Student: The target is the competence protein CoiA nuclease-like domain-containing protein from Dictyobacter.

Target sequence: MPFVAEHRTTGERIDITQHKTPHSDINQQDCICPLCGTDLFLRVGLIRQPHFAHRAQCTTQYQSHPETAAHRHGKLYLQHHLKEEFPEYTQATIELEVKLQPIWRVADLLVTFPTGVRQAHEIQLAVITTKELEERTNDYTSMGIDVVWWLGGEADKDHNRQWCVETFGYSLSIQYALE

Starting minibinder: MKKKKEKLKVKIDIYVNKKRVFPLEVEISSSSESDEERERRARRLVDESLKRVDKFLKSSDSDLSEEQKAKLRRDFIYALWFVFHALVFAFKKR

The two are predicted to dock like this:
């Protein structure tokens, strides 16, 4: 979870993207990982977006999602721009990196509409089997959350697309290549 | 030594009834457009793509329920924004 920490003493969510000057607004000593409970470091550089980092590998029960710079940047832009650019999202609540219990998952982006409908957007780039895809979908469904799969990279395979079409009526694929 | 030229191709496909019904393909070059020109092209692409999706969803040939149509439209907005991000910001200099 590169954007969200938990406050050591209050348990409150600390979203680094909500701070204009995170190096002065956030006390690094207060920040623990919401998943494993270890101390987090504040990374504020000239090039990268401000984010939290572990000193060691996170040892959580939560299923982790591999992070790329593009994936991290994309989550930030969706949070910022969905409400401003698209009328359907104007009245929605949008949250990054939402810890979901009892299923022990972290949603990349959770959208809550005024109707109470909740929608999780998952960009799947790493290899995944249809069995795993179904298991993760069932976890979201058990919480009443509608999951949207974006199949890319190694996950964008015929058997996964076919499973999505059979399950949802359609499948969404996203591919990009840098040349 | 000059910086390497970069091209970013982004492809978004929608599959309905095992058919690919909405291929969206965009190429971005770091050497051919200003940031302002790239942003204008990205916004036009988003607008055109949303119109194409709306036309497809109004067609009696879509084979989707009204609930599935509404859901696909909402989900597709995420895809359009991802393409917009790729067009505007993957090559933006600091």
């Amino acid at each position: 979870m590169p954007f969200v920490a938990e406050h050591r003493t209050t348990g409150e969510r600390i979203d680094i993207t909500q701070h204009k000057t995170p190096h002065s607004d956030i006390n690094q000593q207060d920040c623990i990982c919401p998943l494993c409970g270890t101390d987090l470091f504040l990374r504020v550089g000239l090039i990268r977006q401000p984010h939290f980092a572990h000193r060691a590998q996170c040892t959580t029960q939560y299923q982790s999602h591999p992070e790329t710079a593009a994936h991290r940047h994309g989550k930030l832009y969706l949070q910022h721009h969905l409400k401003e650019e698209f009328p359907e999202y104007t009245q929605a609540t949008i949250e990054l990196e939402v810890k979901l219990q009892p299923i022990w998952r972290v949603a990349d982006l959770l959208v809550t509409f005024p109707t109470g409908v909740r929608q999780a957007h998952e960009i799947q780039l790493a290899v995944i089997t249809t069995k795993e895809l179904e298991e993760r979908t069932n976890d979201y469904t058990s919480m009443g959350i509608d999951v949207v799969w974006w199949l890319g990279g190694e996950a964008d395979k015929d058997h996964n697309r076919q499973w999505c079409v059979e399950t949802f009526g359609y499948s969404l694929s996203i591919q990009y290549a840098l040349e | 030594m000059k910086k390497k030229k970069e091209k970013l191709k982004v492809k978004i496909d929608i599959y309905v009834n095992k058919k690919r019904v909405f291929p969206l393909e965009v190429e971005i070059s770091s050497s051919s457009e200003s940031d302002e020109e790239r942003e204008r092209r990205a916004r036009r692409l988003v607008d055109e793509s949303l119109k194409r999706v709306d036309k497809f969803l109004k067609s009696s040939d879509s084979d989707l329920s009204e609930e599935q149509k509404a859901k696909l439209r909402r989900d597709f907005i995420y895809a359009l924004w991802f393409v917009f991000h790729a067009l505007v910001f993957a090559f933006k200099k600091r």

All structures and mutation effects here are inferred from computer predictions, not measured.

The first candidate is His85Val + Arg94Met. Binder His85 rests against target His73, Gly74 and Tyr77, while binder Arg94 hydrogen-bonds to the backbone of target Ile47. Is the pair likely to make the binder stickier?

Tutor: Yes, it is predicted to be stickier, so it becomes the template for further mutations. Val85 keeps target Gly74 and Tyr77, and Met94 moves to target His73. Nonpolar side chains may suit this patch, though either mutation could be responsible.

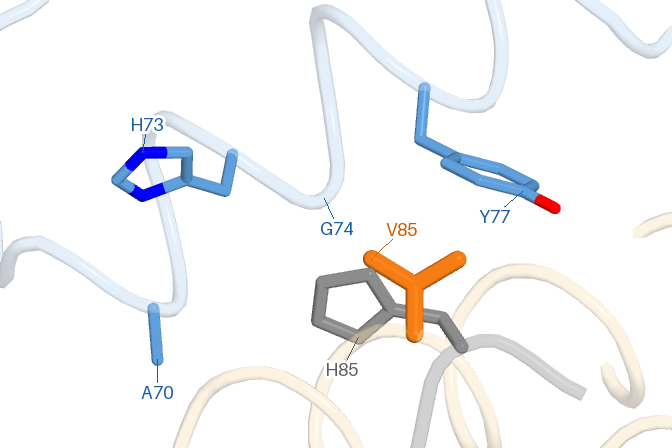
His85Val beside target His73, Gly74 and Tyr77, with the old side chain gray, the new one orange and target residues blue. Throughout, dashed lines are the polar contacts of just the one model drawn; the text counts only contacts that most of the models share.

Student: In Val85Phe + Ala90Ile, the valine touches target Gly74 and Tyr77, and the loop alanine has no steady partner. What do you predict for engagement?

Tutor: Probably weaker engagement, so the template stays. Phe85 keeps both contacts and Ile90 reaches target Ala70, but binder Arg43 loses its hydrogen bond to target Tyr77. The added bulk may disturb its neighbors.

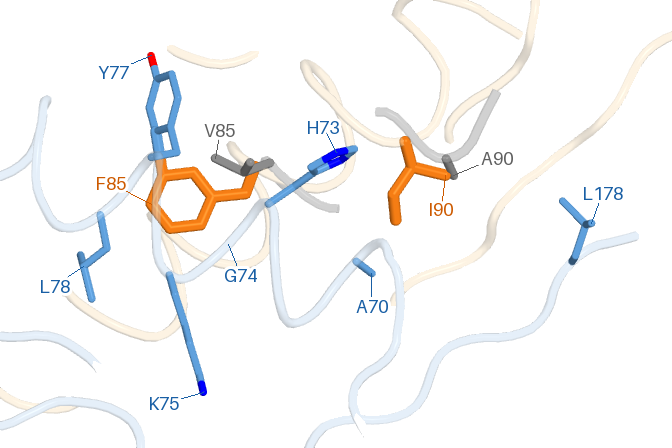
Val85Phe + Ala90Ile near target Ala70, Gly74 and Tyr77.

Student: Tyr78Phe + Val85Phe also changes the second helix's tyrosine, which lies against target Leu82, Leu109 and His121. Does this variant hold on more tightly?

Tutor: Seemingly not; its predicted grip loosens. Phe78 trades target Leu109 for Tyr89 and Val111, and Phe85 meets target Tyr77 and Leu78. Binder Arg43 again loses its hydrogen bond, which may contribute.

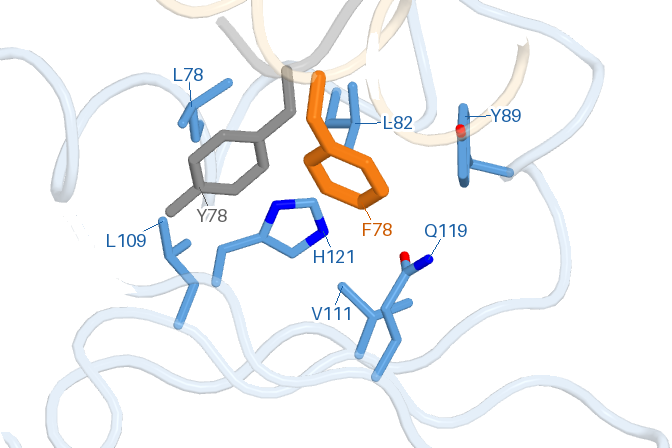
Tyr78Phe among target Leu82, Tyr89, Leu109, Val111 and His121.

Student: Binder Phe76 grazes target Trp150, and binder Phe91, in a loop, leans on target Leu178. Is Phe76Leu + Phe91Met likely to be stickier?

Tutor: No, it is predicted to be far less sticky. Leu76 only brushes target Leu172, Met91 finds no lasting contact, and binder Lys71 and Arg74 lose their salt bridges to target Asp146. Either ring may help seat the helix.

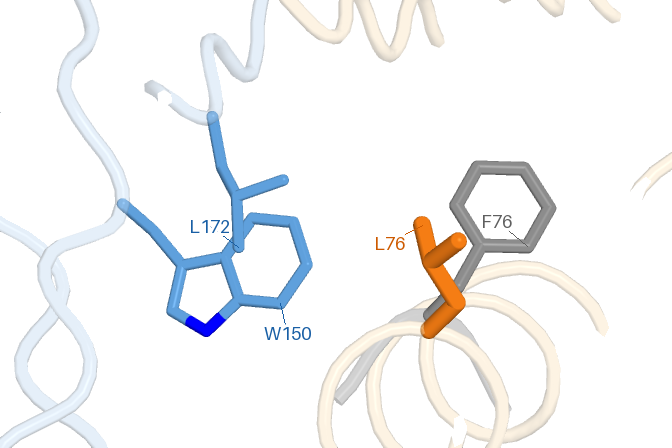
Phe76Leu beside target Trp150 and Leu172.

Student: Binder Glu6 skims target Leu178 and Glu179, and binder Lys9 pairs backbones with target Ala177. What should Glu6Leu + Lys9Glu do?

Tutor: Weaker engagement is expected. Leu6 makes little contact. Glu9 keeps the backbone bond but puts a negative charge near target Glu179, so repulsion is a plausible cause.

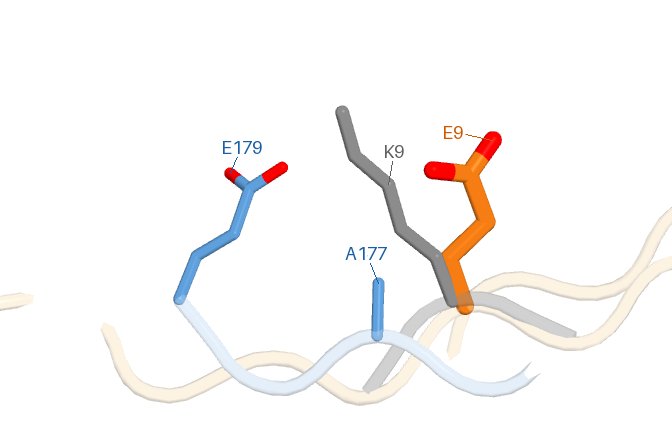
Lys9Glu beside target Ala177 and Glu179.

Student: Binder Tyr15 touches target Arg161 and pairs backbones with target Ser171, while binder Ile77 sits against target Phe86 and Tyr89. Does Tyr15Leu + Ile77Gln hold on more tightly?

Tutor: Seemingly not; its predicted grip loosens greatly. No reliable bound arrangement emerges, so contacts cannot explain the result. Polar glutamine may suit that aromatic patch poorly, or the strand may miss its tyrosine.

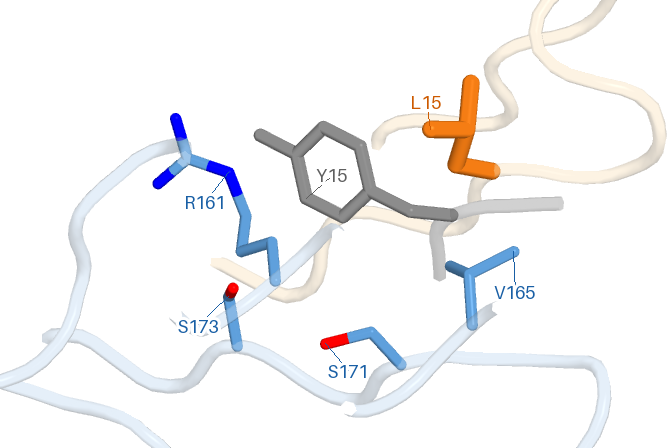
Tyr15Leu overlaid on the template's pose, near target Arg161, Val165 and Ser171.

Student: Lys71Ser + Tyr78Asn replaces a lysine that bonds with target Asp146 and Tyr170, plus the tyrosine by target Leu82, Leu109 and His121. Is it likely to be stickier?

Tutor: No, it is modelled as far less sticky. Ser71 has no steady partner, and Asn78 hydrogen-bonds to target Tyr89 but gives up the old packing. Losing a salt bridge and underfilling a greasy pocket could both cost.

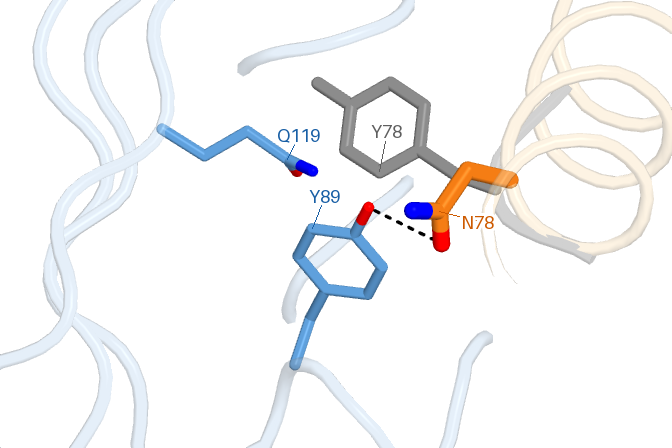
Tyr78Asn near target Tyr89 and Gln119, with the template overlaid on the new pose.

Student: Asp75Arg + Tyr78His changes that pocket tyrosine and an aspartate that hydrogen-bonds to target Gln119 and Tyr170 and touches target Val148. What happens to engagement?

Tutor: It is predicted to be much weaker, and the binder cannot be placed with confidence. Arginine reverses the charge and adds length, while histidine is smaller and more polar than tyrosine, so either might fit badly.

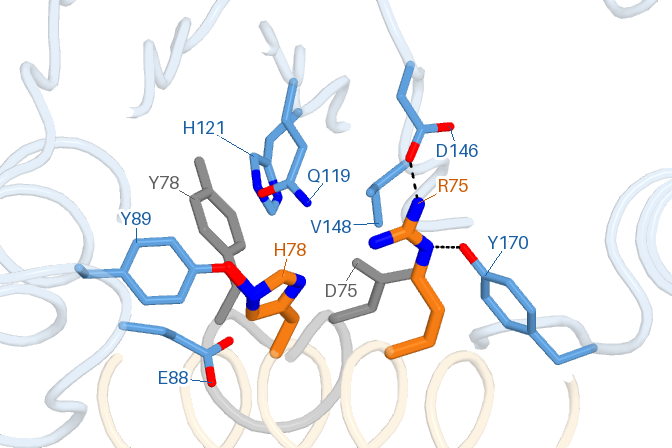
Asp75Arg + Tyr78His near target Gln119, His121, Val148 and Tyr170.

Student: Tyr78Phe + Val85Tyr alters the same pocket residue and the valine on target Gly74 and Tyr77. Does it hold more tightly?

Tutor: Seemingly not; its computed grip loosens. Phe78 adds target Leu78, Tyr89 and Val111, but Tyr85 loses target Gly74, and binder Arg43 lets go of target Tyr77. A large ring at binder position 85 may be awkward in this template.

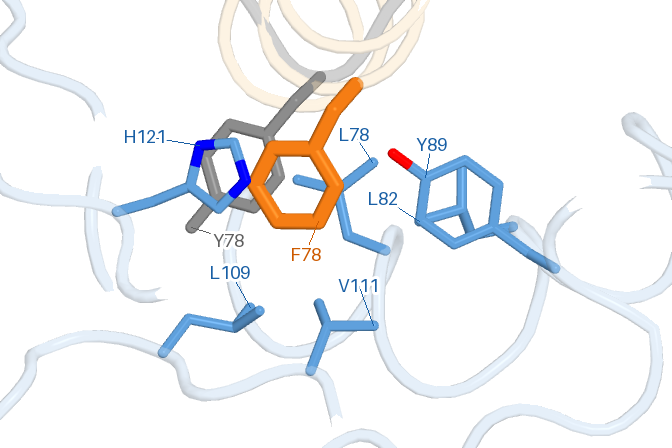
Tyr78Phe among target Leu78, Leu82, Tyr89, Leu109, Val111 and His121.

Student: Is Asp13Glu + Lys71Arg + Val85Phe likely to be stickier? The aspartate pairs backbones with target Ser173, the lysine bonds with target Asp146 and Tyr170, and the valine touches target Gly74 and Tyr77.

Tutor: No, it is expected to be less sticky. Arg71 keeps its bonds and adds target Val147 and Phe168. However, Glu13 lies near the like-charged target Asp156, and Phe85 shifts toward target Ala70 and His73. Repulsion or altered packing may outweigh the gains.

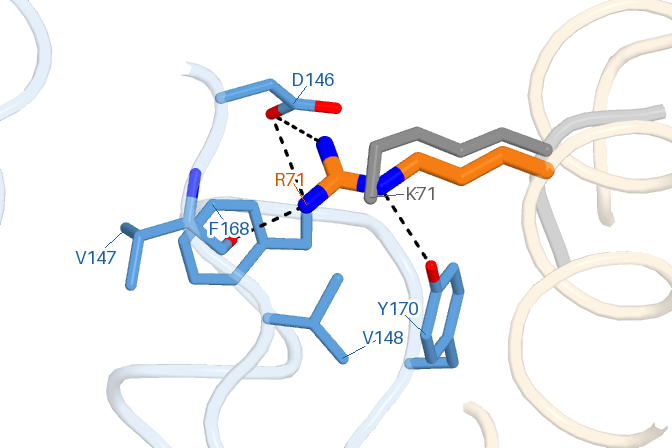
Lys71Arg beside target Asp146, Val147, Phe168 and Tyr170.

Student: Binder Arg73 forms a salt bridge with target Glu88, and binder Trp81 covers target Tyr77, Leu78, Glu85 and Phe86. What do you predict for Arg73Asn + Trp81Tyr?

Tutor: Probably much weaker engagement, with no dependable pose to inspect. Removing the salt bridge or reshaping the ring could be responsible, but their effects cannot be separated.

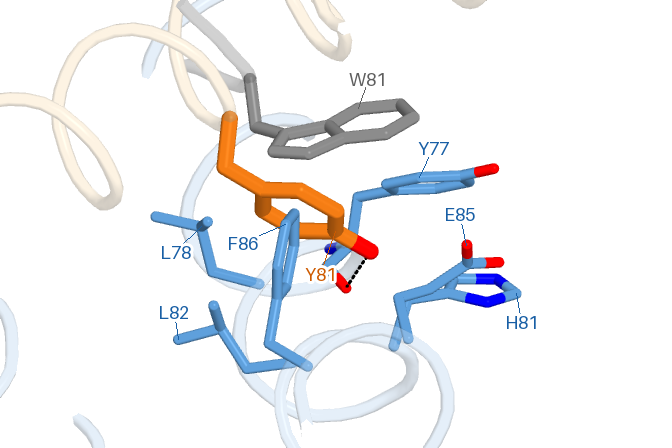
Trp81Tyr near target Tyr77, Leu78, Glu85 and Phe86.

Student: Tyr15Leu + Tyr78Lys replaces the strand tyrosine by target Arg161 and Ser171, and the pocket tyrosine by target Leu82, Leu109 and His121. Does it hold more tightly?

Tutor: Seemingly not; its modelled grip loosens sharply. Lys78 scarcely contacts the target, and the binder's strand slips along its partner, with Leu15 now pairing with target Gly169. The cost of burying a charge in the pocket may drive that shift.

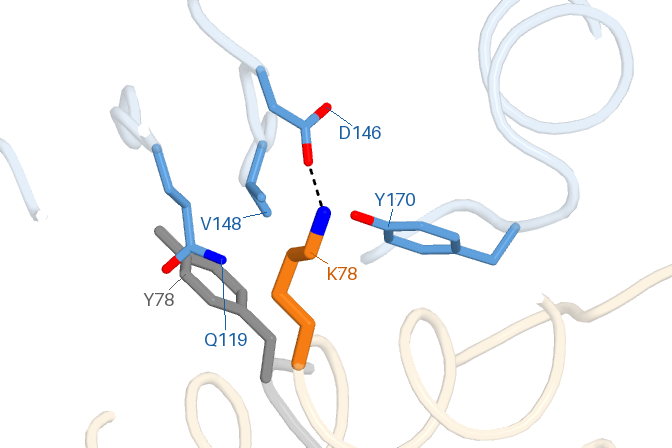
Tyr78Lys near target Gln119, Val148 and Tyr170, with the template overlaid on the new pose.

Student: Is Lys11Arg + Tyr78Phe + Trp81Ala likely to be stickier? The lysine pairs backbones with target Gln175, the tyrosine occupies that pocket, and the tryptophan spans target Tyr77, Leu78, Glu85 and Phe86.

Tutor: Yes, it is predicted to be stickier, and it becomes the template. Arg11 keeps the backbone bond, Phe78 adds target Leu78, Tyr89 and Trp150, and Ala81 tucks against target Leu82 and Phe86. Since Tyr78Phe also appears in losing candidates, context seems to matter. Perhaps removing the tryptophan lets the phenylalanine settle, though no mutation is tested alone.

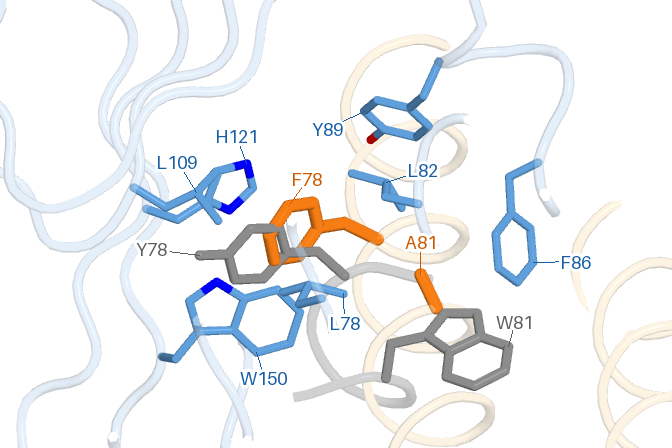
Tyr78Phe + Trp81Ala among target Leu78, Leu82, Phe86, Tyr89 and Trp150.

Student: Binder Lys4 has no steady contact, and binder Ile12 rests on target Ile174. What would Lys4Ile + Ile12Arg do to engagement?

Tutor: Much weaker engagement is predicted, and the binder's placement becomes uncertain. The likelier cause is arginine bringing a charge into a hydrophobic contact between the strands.

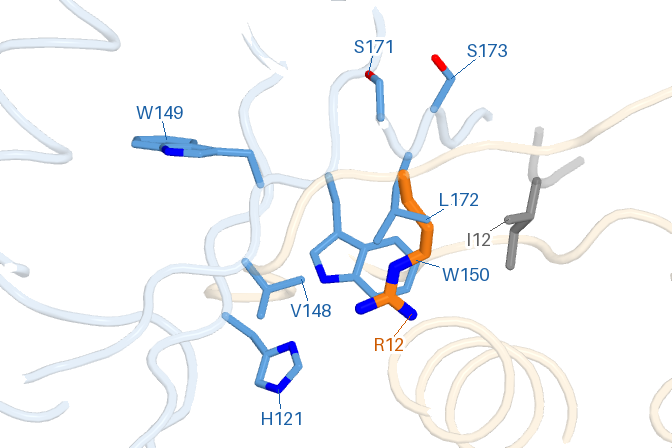
Ile12Arg overlaid on the template's pose, near target Trp150, Leu172 and Ser173.

Student: Binder Lys18 touches target Gln162, and binder Val85 now sits on target Tyr77 and Leu78. Does Lys18Gly + Val85Phe hold more tightly?

Tutor: Seemingly not; its predicted grip stays similar, and the template stands. Gly18 grazes target Val165, while Phe85 contacts target His73, Gly74 and Tyr77. The ring may be easier to accommodate beside binder Ala81, or the glycine may offset its cost.

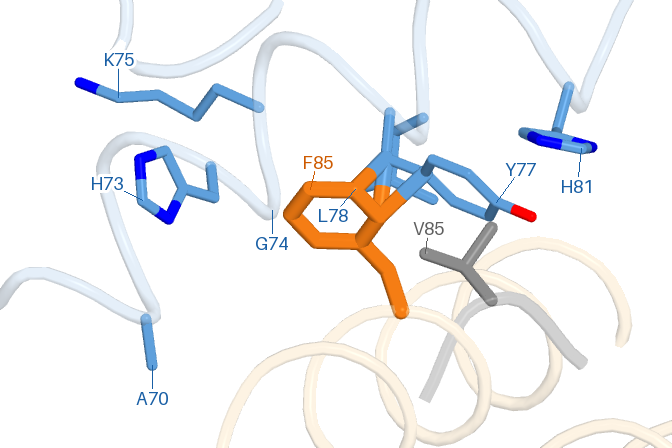
Val85Phe beside target His73, Gly74, Tyr77 and Leu78.

Student: Binder Asn17 brushes target Val165. Binder Arg74 lies against target Phe113 and Gln119, and its backbone hydrogen-bonds to target Tyr89. Is Asn17Gly + Arg74Leu likely to be stickier?

Tutor: Yes, it is expected to be stickier and becomes the template. Leu74 keeps the backbone bond and nestles among target Glu88, Tyr89 and Phe113, while Gly17 stays peripheral. Leucine may suit those aromatic neighbors, and glycine may relax the loop.

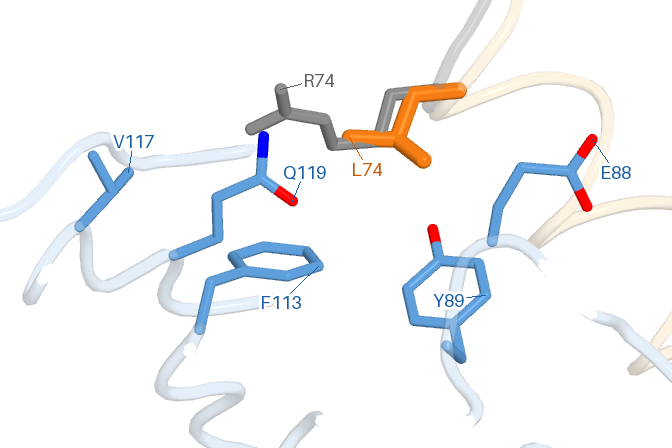
Arg74Leu among target Glu88, Tyr89, Phe113 and Gln119.

Student: Which design comes out best overall?

Tutor: This template, whose predicted interface is confident and far better than the starting one. It carries Lys11Arg + Asn17Gly + Arg74Leu + Tyr78Phe + Trp81Ala + His85Val + Arg94Met.

Final sequence: MKKKKEKLKVRIDIYVGKKRVFPLEVEISSSSESDEERERRARRLVDESLKRVDKFLKSSDSDLSEEQKAKLRLDFIFALAFVFVALVFAFKKM

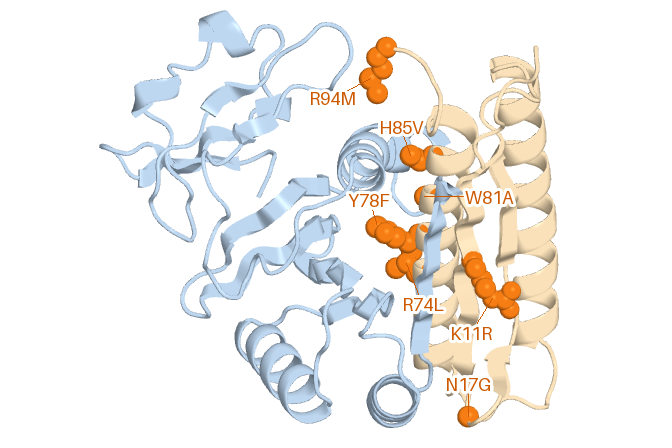
The final complex, with the target pale blue, the binder pale orange and side chains that differ from the start as orange spheres.

Student: What does this target want from a binder?

Tutor: The predictions favor a strand and a helix working together. Binder residues 7 to 15 pair backbones with target Ser171 to Glu179, placing hydrophobic Ile12 and Ile14 on target Ile174 and Leu172, positive Lys9 by target Glu179, and aromatic Tyr15 on target Arg161.

On the binder's helix, they favor Phe78 in the hydrophobic pocket together with small Ala81 and compact Val85, and nonpolar Leu74 and Ile77 against the target's aromatic rings. The best design also keeps binder Arg73 bridging to target Glu88, binder Asp75 bonded to target Tyr170, and binder Phe91 on target Leu178.

They disfavor small polar or charged residues at binder position 78, arginine at 12 or 75, and glutamate at 9 or 13, near the target's acids. Large rings at 85 bring no predicted gain. Because every candidate combines mutations, each preference remains an inference.